Mutations in a minibinder designed against a KTSC domain-containing protein

The site on the KTSC domain-containing protein from Dyadobacter luteus posed a mixed chemical problem. Aromatic side chains and a charged helix lay beside loops rich in proline and glycine, so a binder had to cover nonpolar surface while compensating the polar groups that it shielded from water. All structures and binding outcomes described here came from prediction, not measurement.

The target sequence was: MLACRNSISGEKLLASINTIKSDLENMVAAKSCAANAGDCRLKVIFEPSGCPLVYVYNSKDVDSLKLASKFSELKRLQREYAIDNPIGPVCDYYILDSLYVKDCKCVAGLKGRGF

The starting 70-residue minibinder was: MKLLILEVEVDQLRPDLIHVTFAYKPDSAKPTEKGKSNALPFKLYPGESEAEIYRRAREFAERKVAELLQ

Here is the predicted structure of the unmutated complex.
């Protein structure tokens, strides 16, 4: 651990970010059996470092406006945090280009051409 | 290099900055092979078109990828 610490606002921002991530996980958690792949959604949020946060869910399990608001708030807080906390290391990335139902759950996978 | 621009977004808190998020891998990698992702900021110039912004974002990403693949 560094002897230098995040400022009080940095610690507060991290706590808020972690709370929103937890809220998002709960909001997108499966509540019903997914019947149609057409109801599945994929949302990728890129952290300031470029690392992907991936959310795959059944649109019927969520309030779409409430979810969009949470994604927007997460992005805003992450930008605020990054002002004083430099971008971290690069992350692994692969294209998630298929969206289907498996065992009653929406799933994203690798299927396509890539890049 | 193989390079894909994933996102170009104006910084809501620092409106003179724009961020490019990109994926990259060496030319030797297969299309379906995983790569890496990264992001970097650059200055937004007054009066730039979207096309000019995207072109500069790609140029910055290409230079960064050249460093990262060394």
């Amino acid at each position: 651990m560094l002897a230098c610490r995040n400022s009080i606002s940095g610690e507060k921002l991290l706590a808020s970010i972690n709370t929103i991530k937890s809220d998002l996980e709960n909001m997108v958690a499966a509540k019903s059996c997914a019947a149609n792949a057409g109801d599945c959604r994929l949302k990728v949020i890129f952290e300031p470092s470029g690392c992907p946060l991936v959310y795959v869910y059944n649109s019927k399990d969520v309030d779409s406006l409430k979810l969009a608001s949470k994604f927007s708030e997460l992005k805003r807080l992450q930008r605020e945090y990054a002002i004083d906390n430099p971008i971290g290391p690069v992350c692994d990335y692969y294209i998630l280009d298929s969206l289907y139902v498996k065992d009653c759950k929406c799933v994203a996978g690798l299927k396509g051409r890539g890049f | 290099m193989k390079l894909l621009i994933l996102e170009v977004e104006v910084d809501q808190l620092r409106p003179d900055l724009i961020h490019v998020t990109f994926a990259y891998k060496p030319d030797s990698a297969k299309p379906t092979e995983k790569g890496k992702s990264n992001a970097l900021p650059f200055k937004l110039y007054p009066g730039e078109s979207e096309a000019e912004i995207y072109r500069r974002a790609r140029e910055f990403a290409e230079r960064k990828v050249a460093e990262l693949l060394q």

Each variant was made from the running best, initially the starting design, and compared with it. Mutations always refer to the binder.

The first variant, p.Gly35Leu, changed a glycine in the binder's third strand whose backbone was hydrogen-bonded to that of target Tyr93. It was predicted to bind worse and was dropped. Leucine kept the bond and lay against target Tyr93, Ile95 and Phe115, but binder Ala23 lost its contact with Phe115. The added bulk may have disturbed packing that was already in place.

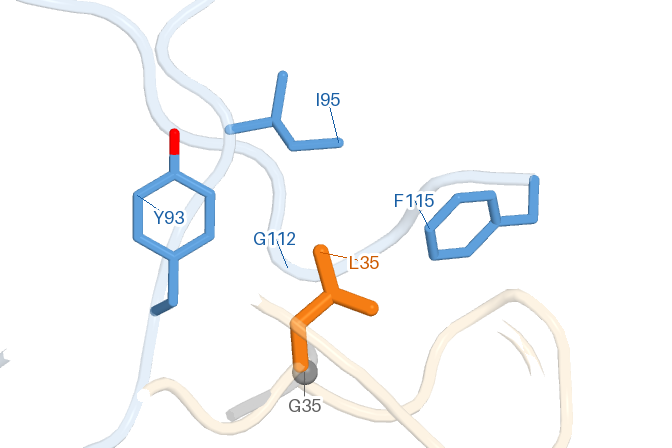
The p.Gly35Leu site, with the old side chain in gray, the new one in orange, and target Tyr93, Ile95, Gly112 and Phe115 in blue. These views use one predicted model apiece and draw its polar contacts as dashes; a bond that most other predictions lack is treated as absent in the text.

In the second strand, p.His19Arg replaced a histidine that rested against target Arg79. The modelled interaction got stronger, and this variant became the running best. Arginine hydrogen-bonded to the backbones of target Pro48 and Pro86 and lay against the latter. Among other shifts, binder Arg14, Tyr24 and Pro41 gained contacts with target Ile83, Val90 and Pro86, respectively. The long side chain and its branched guanidinium group probably helped by bridging carbonyl oxygens on separate target loops.

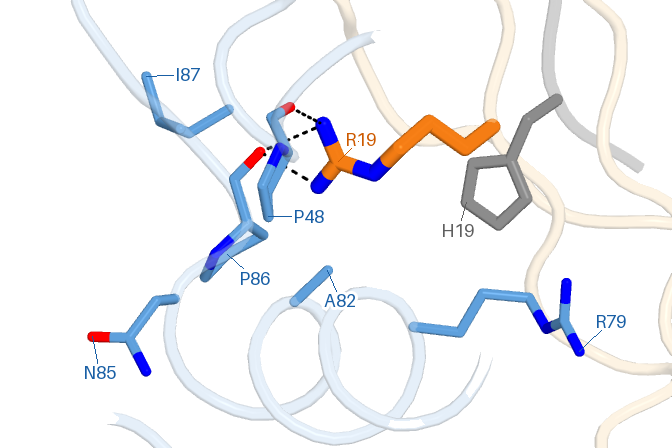
Mutation p.His19Arg with target Pro48, Arg79, Ala82 and Pro86.

The mutation p.Arg19Lys exchanged that arginine, with its bonds to target Pro48 and Pro86, for another positively charged residue. This variant ranked worse. Lysine bonded to the Pro48 backbone but no longer engaged Pro86, suggesting that charge alone could not substitute for the reach and spread of arginine's hydrogen-bond donors.

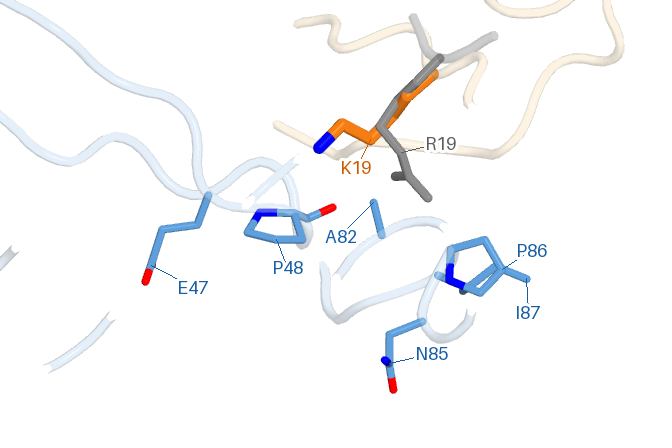
Mutation p.Arg19Lys with target Glu47, Pro48, Asn85 and Pro86.

With p.Arg19Met, the same bridging arginine gave way to a flexible, nonpolar side chain. The calculation strongly disfavored the change, so arginine stayed. Methionine only grazed target Pro48. Its side chain cannot donate hydrogen bonds, which plausibly explained why it fared worse than lysine.

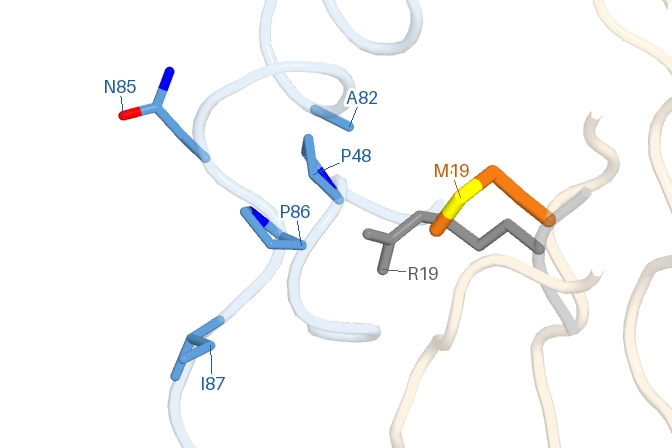
Mutation p.Arg19Met with target Pro48, Ala82, Pro86 and Ile87.

In a binder loop, p.Thr32Ser removed a methyl group from a threonine in contact with target Gly112. Predicted binding was essentially unchanged, and the mutation was not kept. Serine made only a glancing contact with target Leu110, so the threonine's packing seemed to have contributed little.

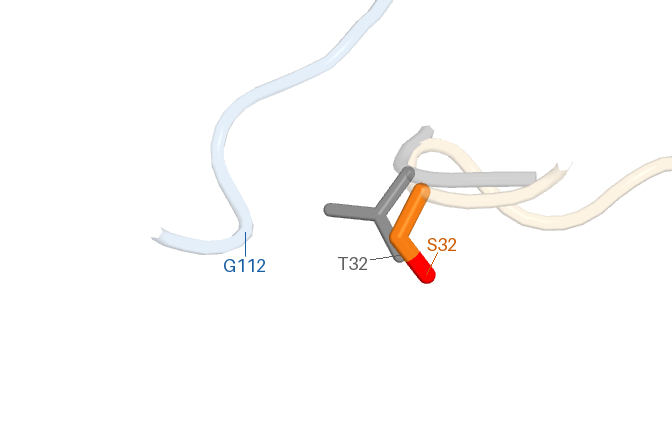
Mutation p.Thr32Ser with target Gly112.

Nearby in that loop, p.Lys30Phe put an aromatic ring in place of a lysine that just brushed target Phe115. The variant ranked about level with the running best and was set aside. The new ring's contact with Phe115 was equally marginal, presumably because this position was poorly placed for the rings to stack.

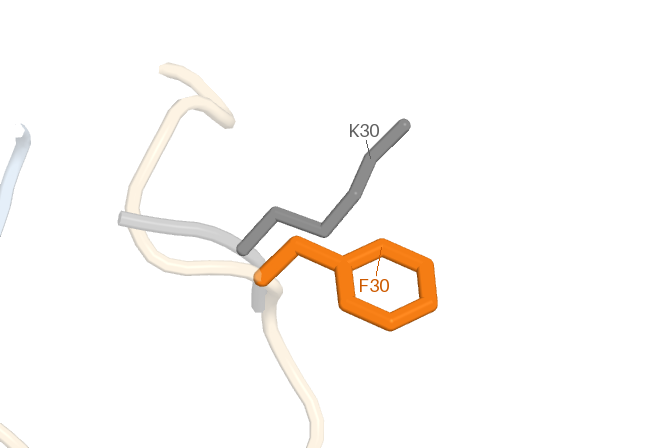
Mutation p.Lys30Phe, with no target residue near enough to be drawn.

The variant p.Ala39His enlarged a third-strand alanine whose backbone paired with that of target Ser49. It was predicted to destabilize the complex greatly and was rejected. Histidine lay against target Pro48, and its backbone bonded to target Gly88 instead. Binder Arg19 lost its bond to Pro48, while binder Tyr24 left target Val90 and binder Pro31 lost its backbone bond to target Phe115. These scattered losses suggested that making room for the ring had shifted the binder.

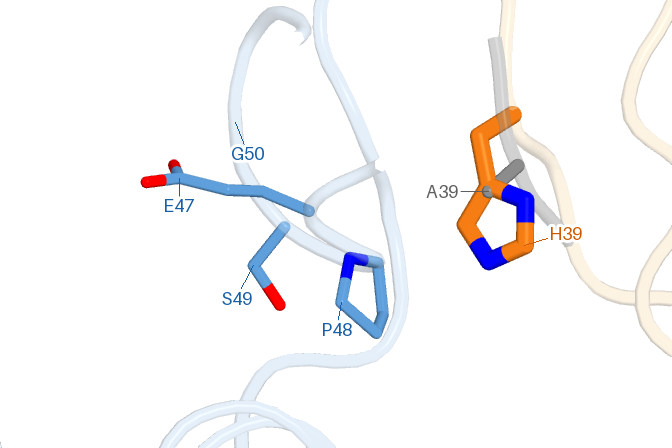
Mutation p.Ala39His with target Glu47, Pro48, Ser49 and Gly50.

The double mutation p.Arg19Gln/p.Ser37Ala altered both the arginine bonded to target Pro48 and Pro86 and a serine in the third strand. That serine hydrogen-bonded to the backbone of target Gly50, paired its own backbone with target Cys91 and contacted target Tyr93. The variant ranked far worse and was discarded. No reliable arrangement of the complex emerged, so new contacts could not be assigned. Glutamine is shorter than arginine and alanine lacks serine's hydroxyl, so either mutation, or both, could have been responsible.

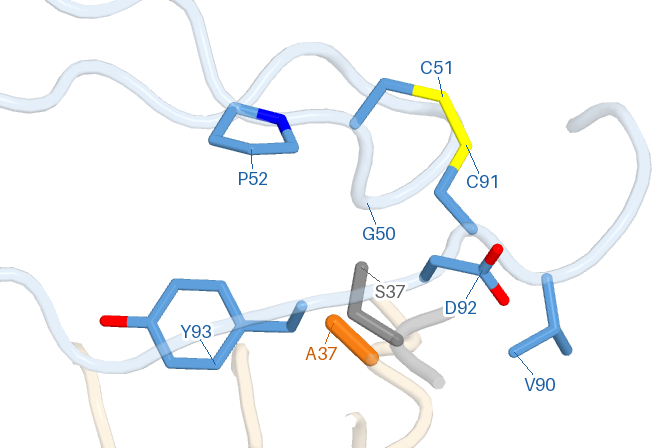
Mutation p.Ser37Ala with target Gly50, Val90, Cys91 and Tyr93.

In the binder's helix, p.Phe60His changed a phenylalanine that had no persistent contact with the target. The calculation favored this variant, which became the running best with Arg19 retained. Histidine made no lasting target contact either, although binder Thr21 now met target Gly50 and binder Leu68 met target Val90. An indirect adjustment of the fold was possible, but the contacts at position 60 did not explain the gain.

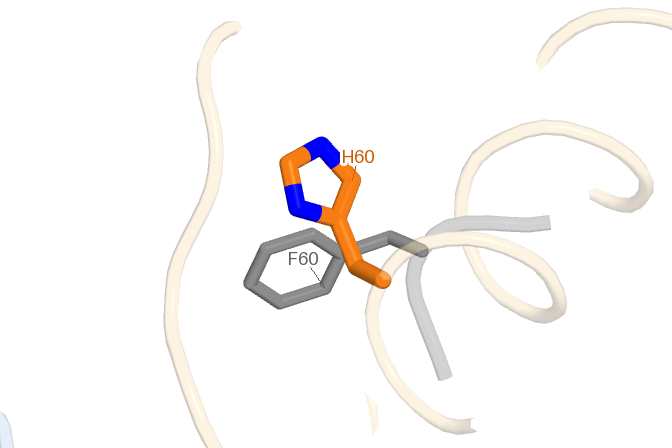
Mutation p.Phe60His, with no target residue within drawing distance.

In p.Arg19Leu/p.Leu68Tyr, the mutations fell on the arginine that bonded to and rested on target Pro48 and Pro86, and on the helix leucine touching target Val90. The modelled interaction got much weaker, and neither was kept. Binder Leu19 contacted target Ala82 without making the bridging bonds, and binder Tyr68 found no stable partner. Binder Arg14 gained a salt bridge to target Glu80, but binder Pro31 and Asn38 lost bonds to target Phe115 and Gly88, respectively. The earlier substitutions at position 19 made the missing arginine a likely cause, though the tyrosine's share could not be separated.

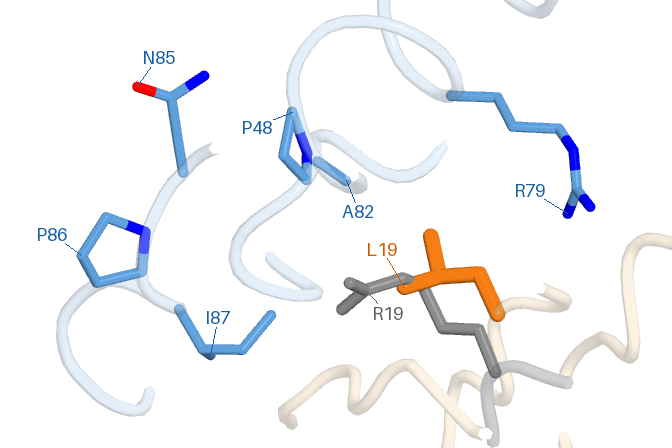
Mutation p.Arg19Leu with target Pro48, Arg79, Ala82 and Pro86.

The pair p.Leu3Ile/p.Lys30Arg changed a first-strand leucine and the loop lysine, both at the fringe of target Phe115. The calculation showed no clear preference, and the running best stood. Binder Ile3 had no consistent target contact and binder Arg30 only skimmed Phe115, which fitted a peripheral role for both positions.

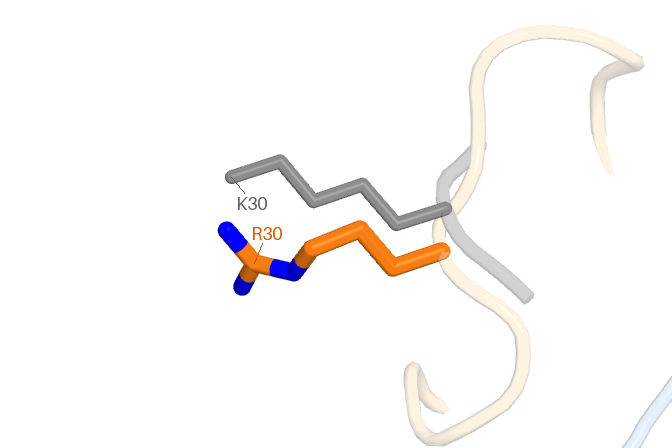
Mutation p.Lys30Arg, with no target residue close enough to appear.

The variant p.Ala39Val returned to the alanine whose backbone bonded to target Ser49. It was predicted to bind far worse, and alanine was retained. Valine pressed against Ser49 but lacked the backbone bond. Binder Asn38 also lost its bond to Ser49, binder Arg19 its bond to target Pro86, and binder Thr21 its contact with target Gly50. Taken with the histidine result, this implied that the close approach of the backbones left little room for more than a methyl group.

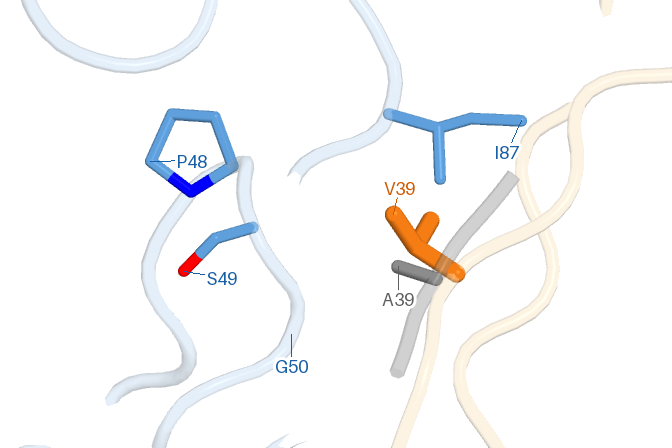
Mutation p.Ala39Val with target Pro48, Ser49, Gly50 and Ile87.

The combination p.Ala23His/p.Asn38Met changed a second-strand alanine nestled against target Tyr93 and Phe115, and a third-strand asparagine that touched target Val90 and bonded to the backbones of target Ser49, Gly88 and Pro89. It was heavily disfavored by the calculation and went no further. Binder His23 kept the aromatic contacts and added target Ile95, whereas binder Met38 kept only Val90. Losses elsewhere included the contact of binder Glu7 with target Phe46. Removing the amide's hydrogen bonds was a plausible cause, but crowding by the histidine could not be excluded.

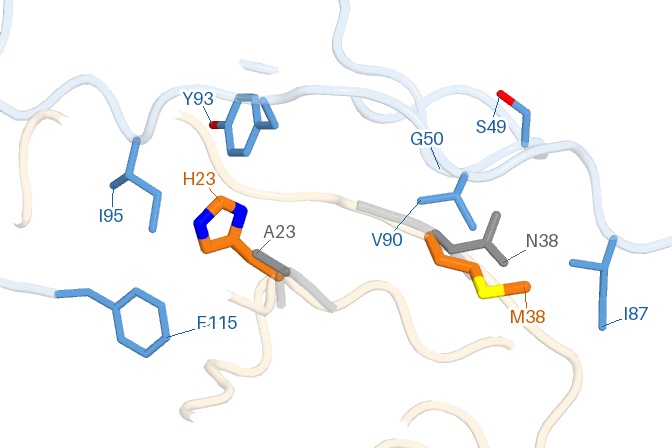
Mutations p.Ala23His/p.Asn38Met with target Ser49, Val90, Tyr93, Ile95 and Phe115.

On the helix, p.Arg58Tyr replaced an arginine that made no sustained contact with the target. The modelled interaction stayed about as strong, leaving the running best as it was. Tyrosine did not engage the target either, as expected for a position outside the interface.

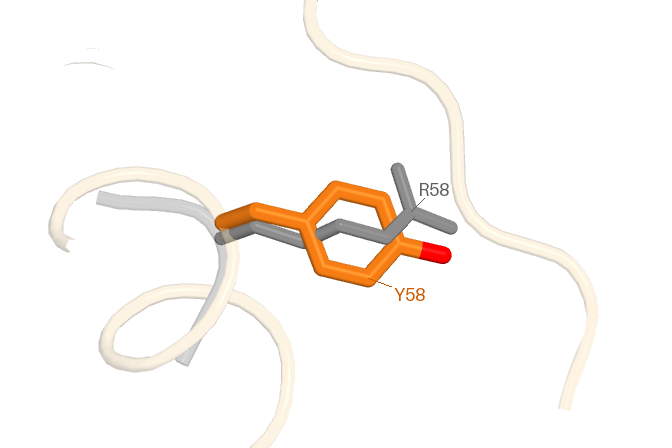
Mutation p.Arg58Tyr, with no target residue near enough to be shown.

The loop mutation p.Pro31Met replaced a proline whose backbone was hydrogen-bonded to that of target Phe115. It ranked about the same and was not adopted. Methionine preserved the bond and added contacts with target Arg113, Gly114 and Phe115. Packing against this possibly mobile chain end may have been worth little, or may have been offset by the loss of proline's rigidity.

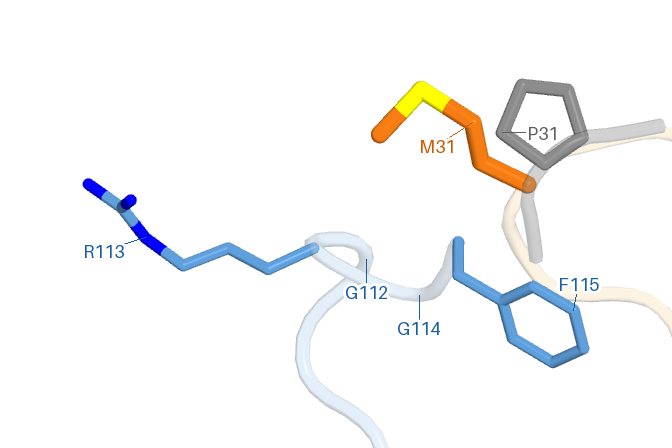
Mutation p.Pro31Met with target Gly112, Arg113, Gly114 and Phe115.

The variant p.Arg58Tyr/p.Lys64Arg changed two helix residues, neither in regular contact with the target. It was predicted to stabilize the complex and became the running best. Binder Tyr58 still had no stable target contact, and binder Arg64 lightly touched target Ile87 and Gly88. Binder Leu13 regained contact with target Arg79, binder Tyr24 left target Val90, and binder Pro31 met target Gly112 while losing its bond to target Phe115. Because p.Arg58Tyr alone had been neutral, the gain probably depended on p.Lys64Arg, by itself or together with the tyrosine. Such faint contacts offered no clear mechanism.

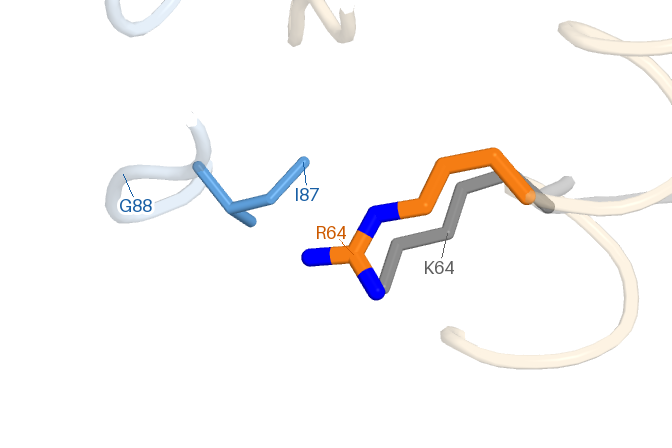
Mutation p.Lys64Arg with target Ile87 and Gly88.

The best design overall therefore carried p.His19Arg/p.Arg58Tyr/p.Phe60His/p.Lys64Arg. It was predicted to bind far better than the starting design, and its interface was modelled with confidence.

Its sequence was: MKLLILEVEVDQLRPDLIRVTFAYKPDSAKPTEKGKSNALPFKLYPGESEAEIYRRAYEHAERRVAELLQ

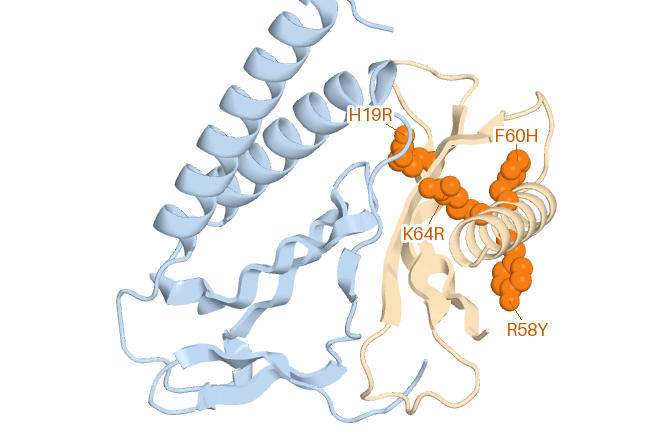
The whole final complex, with the target in pale blue, the binder in pale orange and the side chains that differ from the start as orange spheres.

Overall, the predictions favored a binder that satisfied this target's exposed backbone. The binder's third strand did much of that, with Gly35, Ser37 and Ala39 pairing with target Tyr93, Cys91 and Ser49. Small residues were preferred at binder positions 35 and 39, and arginine at position 19, where it alone among the residues tried bridged target Pro48 and Pro86. The polar side chains of binder Ser37 and Asn38 also appeared worth keeping, although each was changed only alongside another mutation.

Around this center, binder Leu4, Leu6, Thr21 and Ala23 covered the aromatic surface formed by target Phe46, Tyr93 and Phe115. Binder Glu7 and Glu9 formed salt bridges to the target helix bearing Lys75 and Arg79, and binder Lys34 and Lys36 paired with target Asp92. None of these positions was tested individually. Changes at binder loop positions 30 to 32 made little difference, whereas the helix offered predicted gains that direct contacts did not explain. The calculations argued against enlarging binder Gly35 or Ala39, even where that added packing, and against trading hydrogen-bond donors aimed at the target's backbone for nonpolar side chains.